# Nanobody swaps against a DUF3024 protein

Our target is a DUF3024 domain-containing protein from Oceanospirillales: MDKKISANPALLSLSEVASDAHLRIQQDFADINPVIGVMQGMRRMGIPADVMSIDCLQTRKRILIVLHDEHPGLIQYQYTFIDQDPGDDYQAVKNTDFNADVLYHWISEYFMK

Here is the starting nanobody, numbered sequentially along its chain: QVQLVETGGGLVQPGGSLRLSCTASGFTFGLFFLNWVRQAPGKGLEWLSGIFRPIGAKYYADSVKGRFTISRDNAKNTLYLQMNSLQPDDTAVYFCARVVLLTGGLSRIYWGQGTQVTVSS

Co-folded model of the target and the binder:
């Protein structure tokens, strides 16, 4: 089977949620400007997953989000730091329970500590 | 500065086994994909196996499934590749590669110098 290099619908939906949450964070917090990045290159290496990072450069805090094809309908995430290896302790939330309000609270609560 | 050193290569007869090691020195952060890659004479790079750190999953190319096993020892910062049932077409230089996730979706790949594996009668 050919490896998929096109956009993943779950990743597109996550990206829209992230954009909405980011805008609201910028409106509510003058000193937070999260840097959002998407790494899709792993699929070219045969790995069936996409990764999004949401970074606070000032505090070095990172929210790491993984969409793995073997766990469809789940968003796995971890609170970590830019300069640390990810741990093994991931949280999960269903796609149906995930929206911009949820992500806004993850960002505001983790980055404002 | 990160350095990766592979060891364990050598000459082995068909059907034989070797265990490669890759030890990292220097500190890096954000390491989330650890890989073995090989290059046979006159050919391009072939990805063999990897550990995807965020979920701990191990992946193998079809050409090596069932014969090769990837593992790591976190305390020693060492990545291993156990290679069984080696065939002459496994002859190659074997590299470890570590992928680091940077900010904004960028990544960086650190490569070792490689270790030669030769499978010959």
């Amino acid at each position: 089977m050919d490896k998929k290099i096109s956009a993943n619908p779950a990743l597109l939906s996550l990206s829209e949620v992230a954009s909405d949450a980011h805008l609201r964070i910028q409106q509510d917090f003058a000193d937070i400007n999260p840097v959002i990045g998407v790494m899709q290159g792993m699929r070219r290496m045969g790995i069936p997953a996409d990764v999004m990072s949401i970074d606070c450069l000032q505090t070095r805090k990172r929210i790491l989000i993984v969409l793995h094809d073997e766990h469809p309908g789940l968003i796995q995430y971890q609170y970590t730091f830019i300069d640390q290896d990810p741990g093994d302790d991931y949280q999960a939330v269903k796609n149906t329970d995930f929206n911009a309000d949820v992500l806004y609270h993850w960002i505001s609560e983790y980055f404002m500590k | 500065q990160v350095q990766l050193v592979e060891t364990g290569g050598g000459l082995v007869q068909p059907g034989g086994s070797l265990r490669l090691s890759c030890t990292a020195s220097g500190f890096t952060f954000g390491l989330f994909f650890l890989n073995w890659v090989r290059q046979a004479p006159g050919k391009g790079l072939e990805w063999l196996s990897g550990i995807f750190r965020p979920i701990g999953a191990k992946y193998y190319a079809d050409s090596v499934k069932g014969r090769f096993t990837i593992s790591r020892d976190n305390a020693k910062n060492t990545l291993y590749l156990q290679m069984n049932s080696l065939q002459p077409d496994d002859t190659a230089v074997y590299f470890c590669a570590r992928v680091v996730l940077l900010t904004g979706g960028l990544s960086r790949i650190y490569w070792g110098q490689g270790t030669q594996v030769t499978v010959s009668s």

Every structure, and every verdict on whether binding rose, fell or held, was computed rather than measured.

## T103N/S107G

The first step changed two residues in the binder's CDR3 loop. Thr103 touched the target's Val35 and Leu57 and hydrogen-bonded to its Asp55, while Ser107 rested on target Met39. The variant scored below the starting design, which remained the baseline. It could not be placed reliably on the target, so contacts offered no explanation.

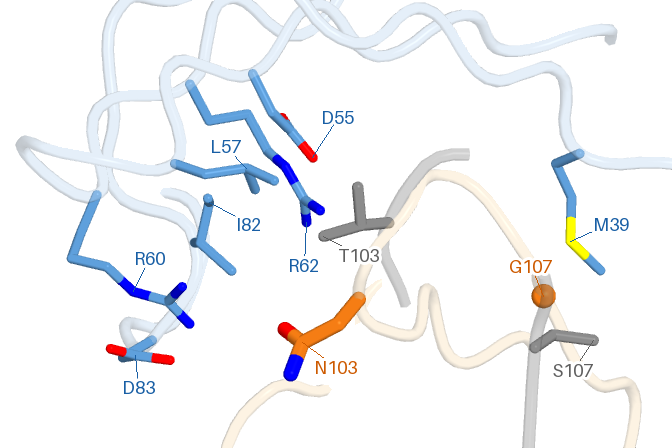
T103N/S107G near target Met39, Asp55 and Leu57, with old side chains gray, new ones orange and target residues blue. These views use one predicted model apiece and draw its polar contacts as dashes; the text counts only contacts that most of the models share.

## F33I

In CDR1, Phe33 lay against the target's Met45 and Ile47. Swapping it for isoleucine was predicted to improve binding, and this became the baseline. Ile33 kept both partners, and the binder's Trp47, Phe52 and Pro54 gained contacts with target Met45, Val66 and Pro86, respectively. Perhaps the smaller side chain let its neighbors settle closer.

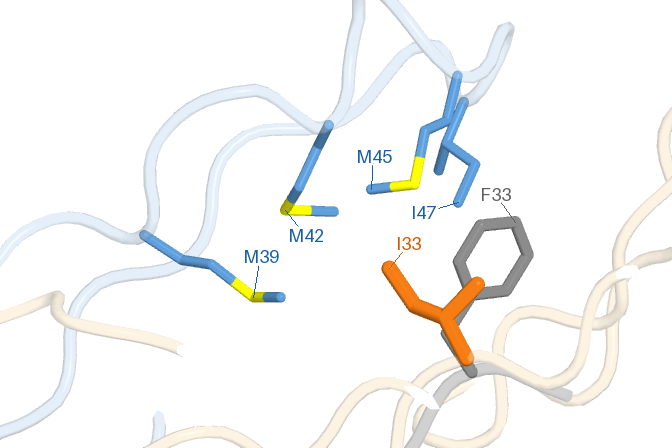
F33I beside target Met42, Met45 and Ile47.

## F32L

Next door, Phe32 reached the target's Met39, Val51, Leu64 and Pro86. With leucine there, predicted binding was essentially unchanged, and the baseline stayed. Leu32 held only Met39, and the binder's Pro54 and Leu101 also lost contacts. Apparently the ring's wider reach was dispensable.

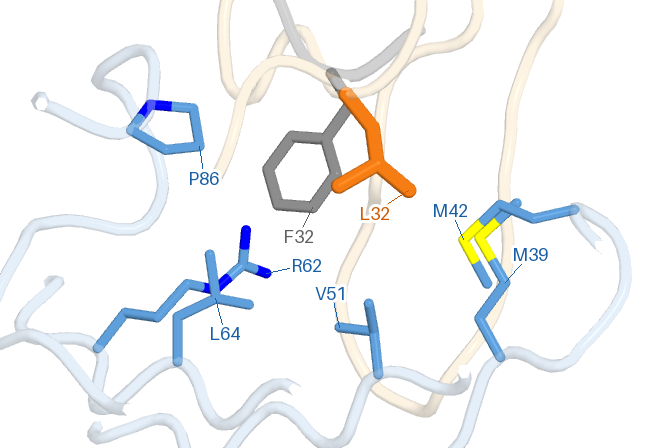
F32L among target Met39, Val51, Leu64 and Pro86.

## G30N/G104S

Now consider two glycines. Gly30 in CDR1 grazed target Asp85 and Pro86, and Gly104 in CDR3 skimmed the target strands around Val35 and Asp55. The double swap was predicted to bind far worse, and its position on the target was uncertain. Glycine permits backbone shapes that other residues resist, so either loop may have been strained.

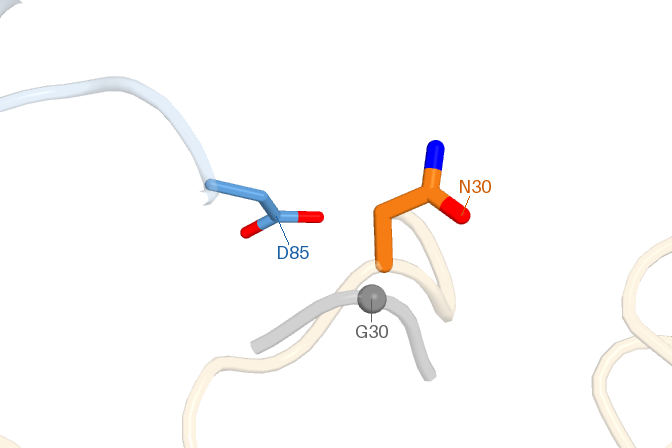
G30N near target Asp85, with the variant laid onto the baseline's pose.

## Y59H/T103Q

Tyr59 in CDR2 leaned on target Ile47 and Pro48 and hydrogen-bonded to His68. This step made it histidine and put glutamine in place of Thr103, the partner of target Asp55. Predicted binding was reduced. His59 preserved the tyrosine's contacts, whereas Gln103 kept Leu57 but traded Val35 and Asp55 for target Ile82. The longer glutamine may have fitted poorly, though neither swap was tested alone.

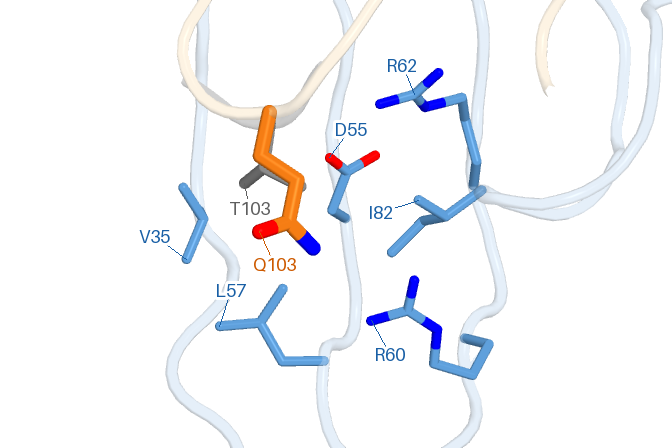
T103Q beside target Val35, Asp55, Leu57 and Ile82.

## F52I

Phe52 in CDR2 spanned a hydrophobic patch on the target: Met42, Ile47, Ala49, Val51 and Val66. The isoleucine variant was expected to be a weaker binder. Ile52 reached only Ile47, which suggests that being nonpolar was not enough without the breadth of the ring.

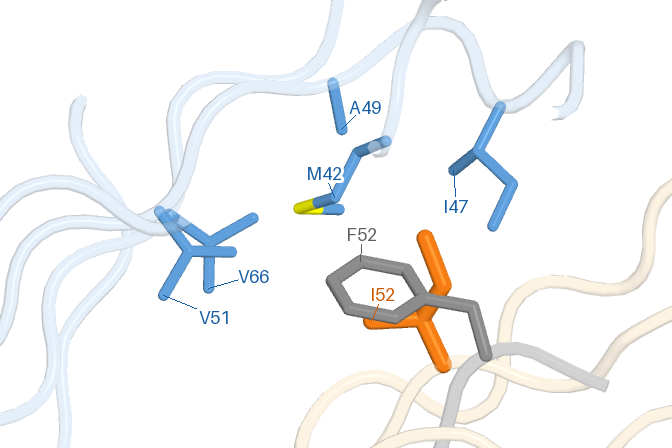
F52I against target Met42, Ile47, Ala49, Val51 and Val66.

## G30Y/V99L

This step enlarged two lightly engaged residues, Gly30 near target Asp85 and Pro86, and CDR3's Val99 near target Met39 and Met45. The pair scored below the baseline. Yet Tyr30 lay along target Asp83, Gln84 and Asp85, with a backbone hydrogen bond to the last, and Leu99 pressed on Met45. Notice that contacts were added, which left the decline unexplained.

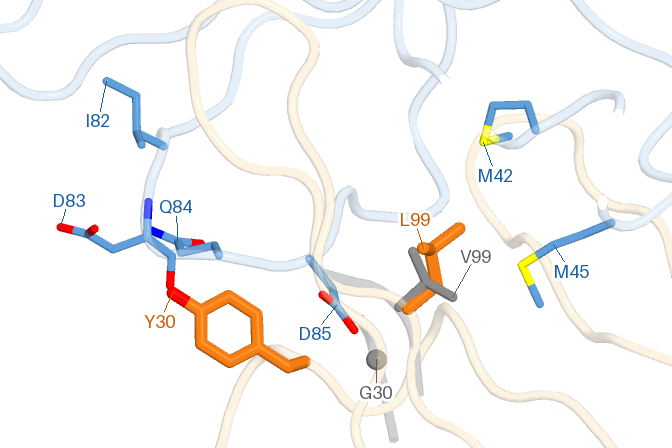
G30Y/V99L near target Met45, Asp83, Gln84 and Asp85, with the old binder laid onto the new pose.

## P54T/I55S

Back in CDR2, Pro54 touched target Pro86 and Tyr90, making a backbone hydrogen bond to the latter, and Ile55 met target His68. Putting small polar residues at both positions was predicted to impair binding severely. No dependable complex emerged. The loop may have needed proline's stiffness, the nonpolar surfaces, or both.

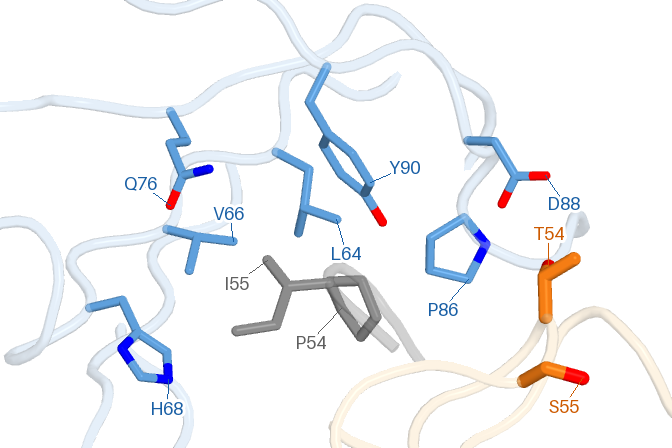
P54T/I55S near target His68, Pro86 and Tyr90, with the variant laid onto the baseline's pose.

## T103V

Here Thr103, whose hydrogen bond went to target Asp55, became valine, which has a similar shape but no hydroxyl. The variant scored about level with the baseline and was not kept. Val103 lost Asp55 but touched target Val35, Leu57 and Ile82. A compact, branched shape probably mattered more than the bond, which would also fit the asparagine and glutamine variants.

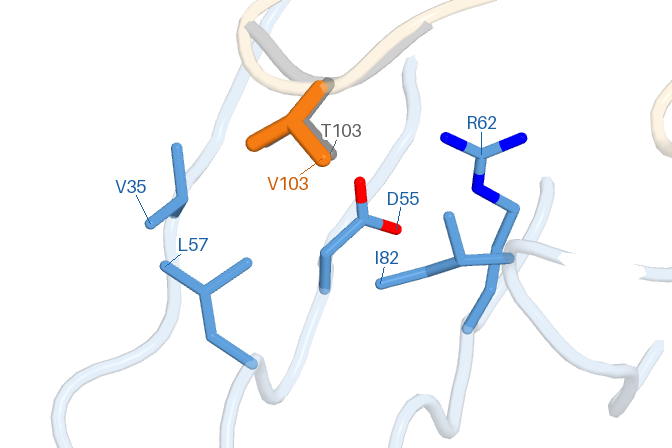
T103V among target Val35, Asp55, Leu57 and Ile82.

## L101V

Leu101 in CDR3 sat against target Met39 and Arg62, with a backbone hydrogen bond to the arginine. Shortening it to valine reduced predicted binding. Val101 retained Met39 and the bond but no longer packed against Arg62, and the binder's Pro54 and Thr103 lost some packing too. Leucine's extra length seemed useful.

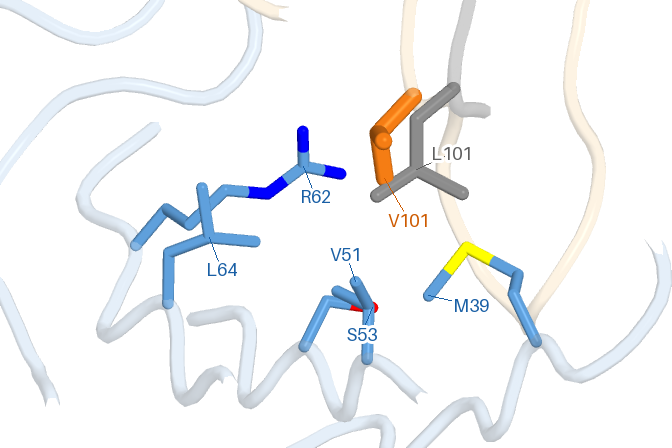
L101V beside target Met39 and Arg62.

## F32L/R53L

This step paired the earlier Phe32 swap, beside target Met39, with one in CDR2. There Arg53 formed a salt bridge with target Asp88, touched Pro86 and hydrogen-bonded to that proline's backbone. The variant was predicted to bind better, and both swaps entered the baseline.

Leu32 again held only Met39, while Leu53 merely brushed target Pro86 and Gly87. The binder's Pro54 gained target Val66 but lost its bond to Tyr90. Since F32L alone was neutral, R53L probably made the difference, although the contacts hardly showed why. An exposed salt bridge can be worth little, because water competes for both charges.

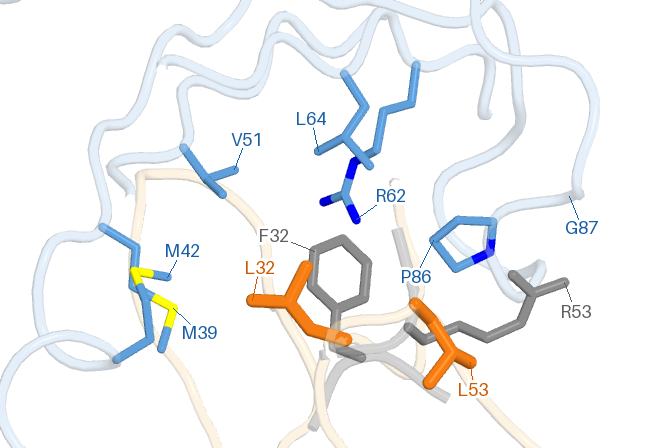
F32L/R53L near target Met39, Val51, Pro86 and Gly87.

## G104K

Gly104, in glancing contact with target Val35, Ile36, Gly37 and Asp55, became lysine. Predicted binding stayed about the same, so glycine remained. Lys104 settled on Val35, while the binder's Thr103 shifted toward target Ile82, giving up Val35 and its hydrogen bond to Asp55. This tolerance hinted that G30N was the costlier half of G30N/G104S, though serine was never tried alone.

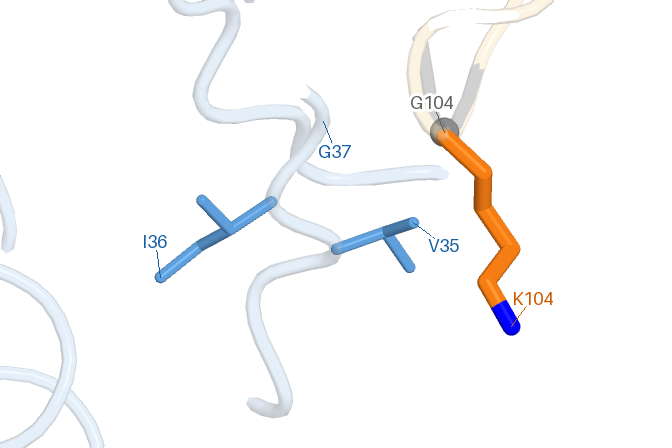
G104K alongside target Val35, Ile36 and Gly37.

## F52P/L102I

Proline replaced Phe52 over target Ile47, Ala49, Val51 and Val66, and isoleucine replaced CDR3's Leu102, which made a backbone hydrogen bond to target Arg62. The result scored far below the baseline, with no trustworthy arrangement to inspect. Losing the ring was a plausible cause, given F52I, but L102I may have contributed.

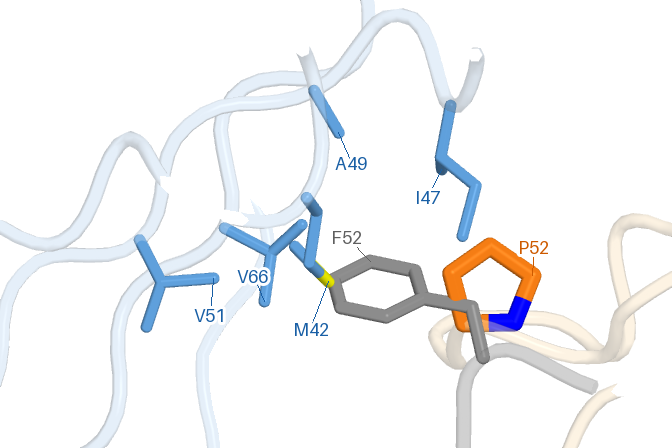
F52P at target Ile47, Ala49, Val51 and Val66.

## L31H/I109T

Leu31 in CDR1 met target Asp85 through packing and a backbone hydrogen bond, whereas Ile109 in CDR3 had no lasting partner on the target. Swapping them for histidine and threonine improved predicted binding, and both were carried forward.

His31 kept the old contacts and added a hydrogen bond to Asp85, while Thr109 stayed clear of the target. The binder's Ile33 picked up target Met45, and its Leu53 closed in on Asp85 and Pro86. A hydrogen-bond donor facing a carboxylate is an appealing explanation, but the two swaps were never separated.

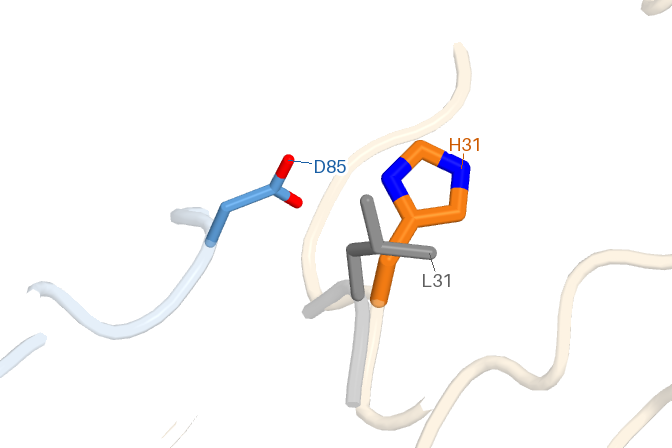
L31H next to target Asp85.

## L53E

Leu53, now resting on target Asp85 and Pro86, became glutamate. This design was expected to be a weaker binder. Glu53 kept only Pro86, and the target loop's Asp85 and Asp88 likely repelled its charge. Recall that arginine also appeared to trail leucine, so nonpolar packing may have suited this spot better than either charge.

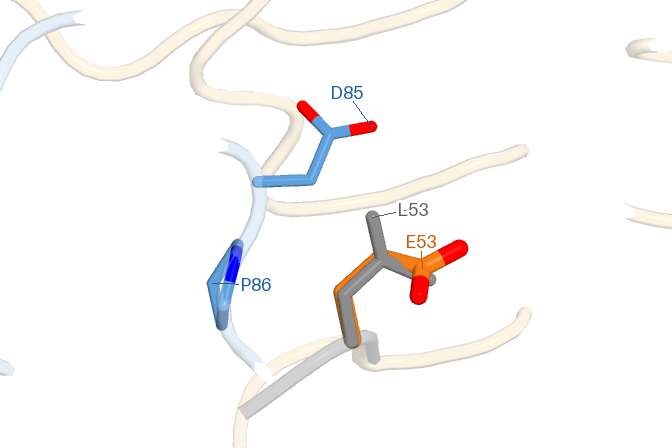
L53E beside target Asp85 and Pro86.

## I33T

Ile33 touched target Met42, Met45 and Ile47. Threonine in its place left predicted binding about where it was, and isoleucine stayed. Thr33 lost Met45, but the binder's Leu32 and Phe52 gained Met42, and its framework Trp47 gained target Gly46. The neighbors may have compensated, allowing either small branched residue to serve.

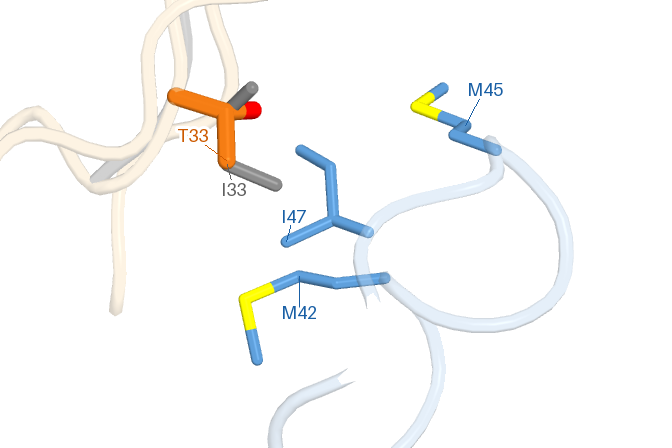
I33T among target Met42, Met45 and Ile47.

## F52G/G56Q

Within CDR2, this step removed Phe52's side chain from the hydrophobic patch and put glutamine at Gly56, which just reached target Asp88. Predicted binding fell sharply. Neither new residue held a stable contact, and the binder's Phe29, Ile33 and Leu53 each lost a partner, although its Pro54 gained target Gln76 and Tyr90. The uncovered patch was the likeliest cause, but G56Q could have shared the blame.

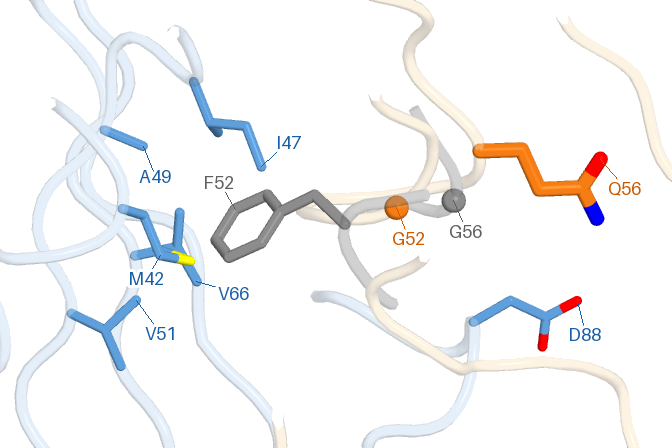
F52G/G56Q near target Ile47, Ala49, Val51, Val66 and Asp88.

## L31H/F32L/F33I/R53L/I109T

The best design carried these five swaps. It was predicted to bind far better than the start, and its interface was modelled with confidence.

Here is its sequence: QVQLVETGGGLVQPGGSLRLSCTASGFTFGHLILNWVRQAPGKGLEWLSGIFLPIGAKYYADSVKGRFTISRDNAKNTLYLQMNSLQPDDTAVYFCARVVLLTGGLSRTYWGQGTQVTVSS

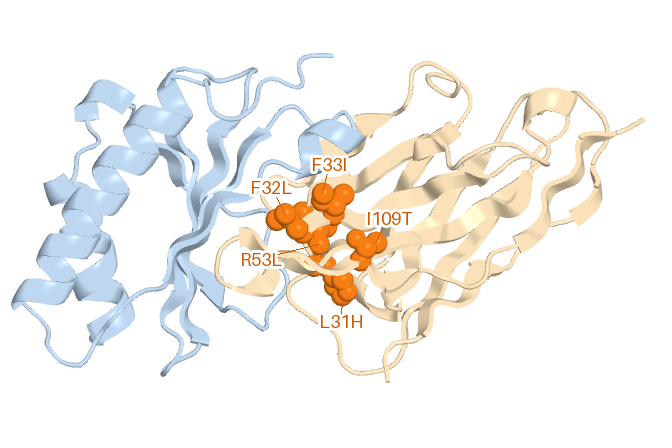
The whole final complex, with the target pale blue, the binder pale orange and side chains that differ from the start as orange spheres.

So what does this target want? The predictions favor a broad aromatic ring at binder position 52, over target Ile47, Ala49, Val51 and Val66. Around the target's methionines they favor a compact branched residue at 33 and leucine's reach at 101, and they accept leucine or phenylalanine at 32. Position 103 is best kept short and branched, as threonine or valine, against target Val35 and Leu57.

Facing the target's acidic loop, they favor leucine at binder position 53. On the less certain evidence of paired swaps, they also favor histidine at 31 and keeping Gly30, Pro54 and Ile55. They argue against losing the ring at 52, shortening Leu101 or placing a charge at 53, and against assuming that more contacts make a better design.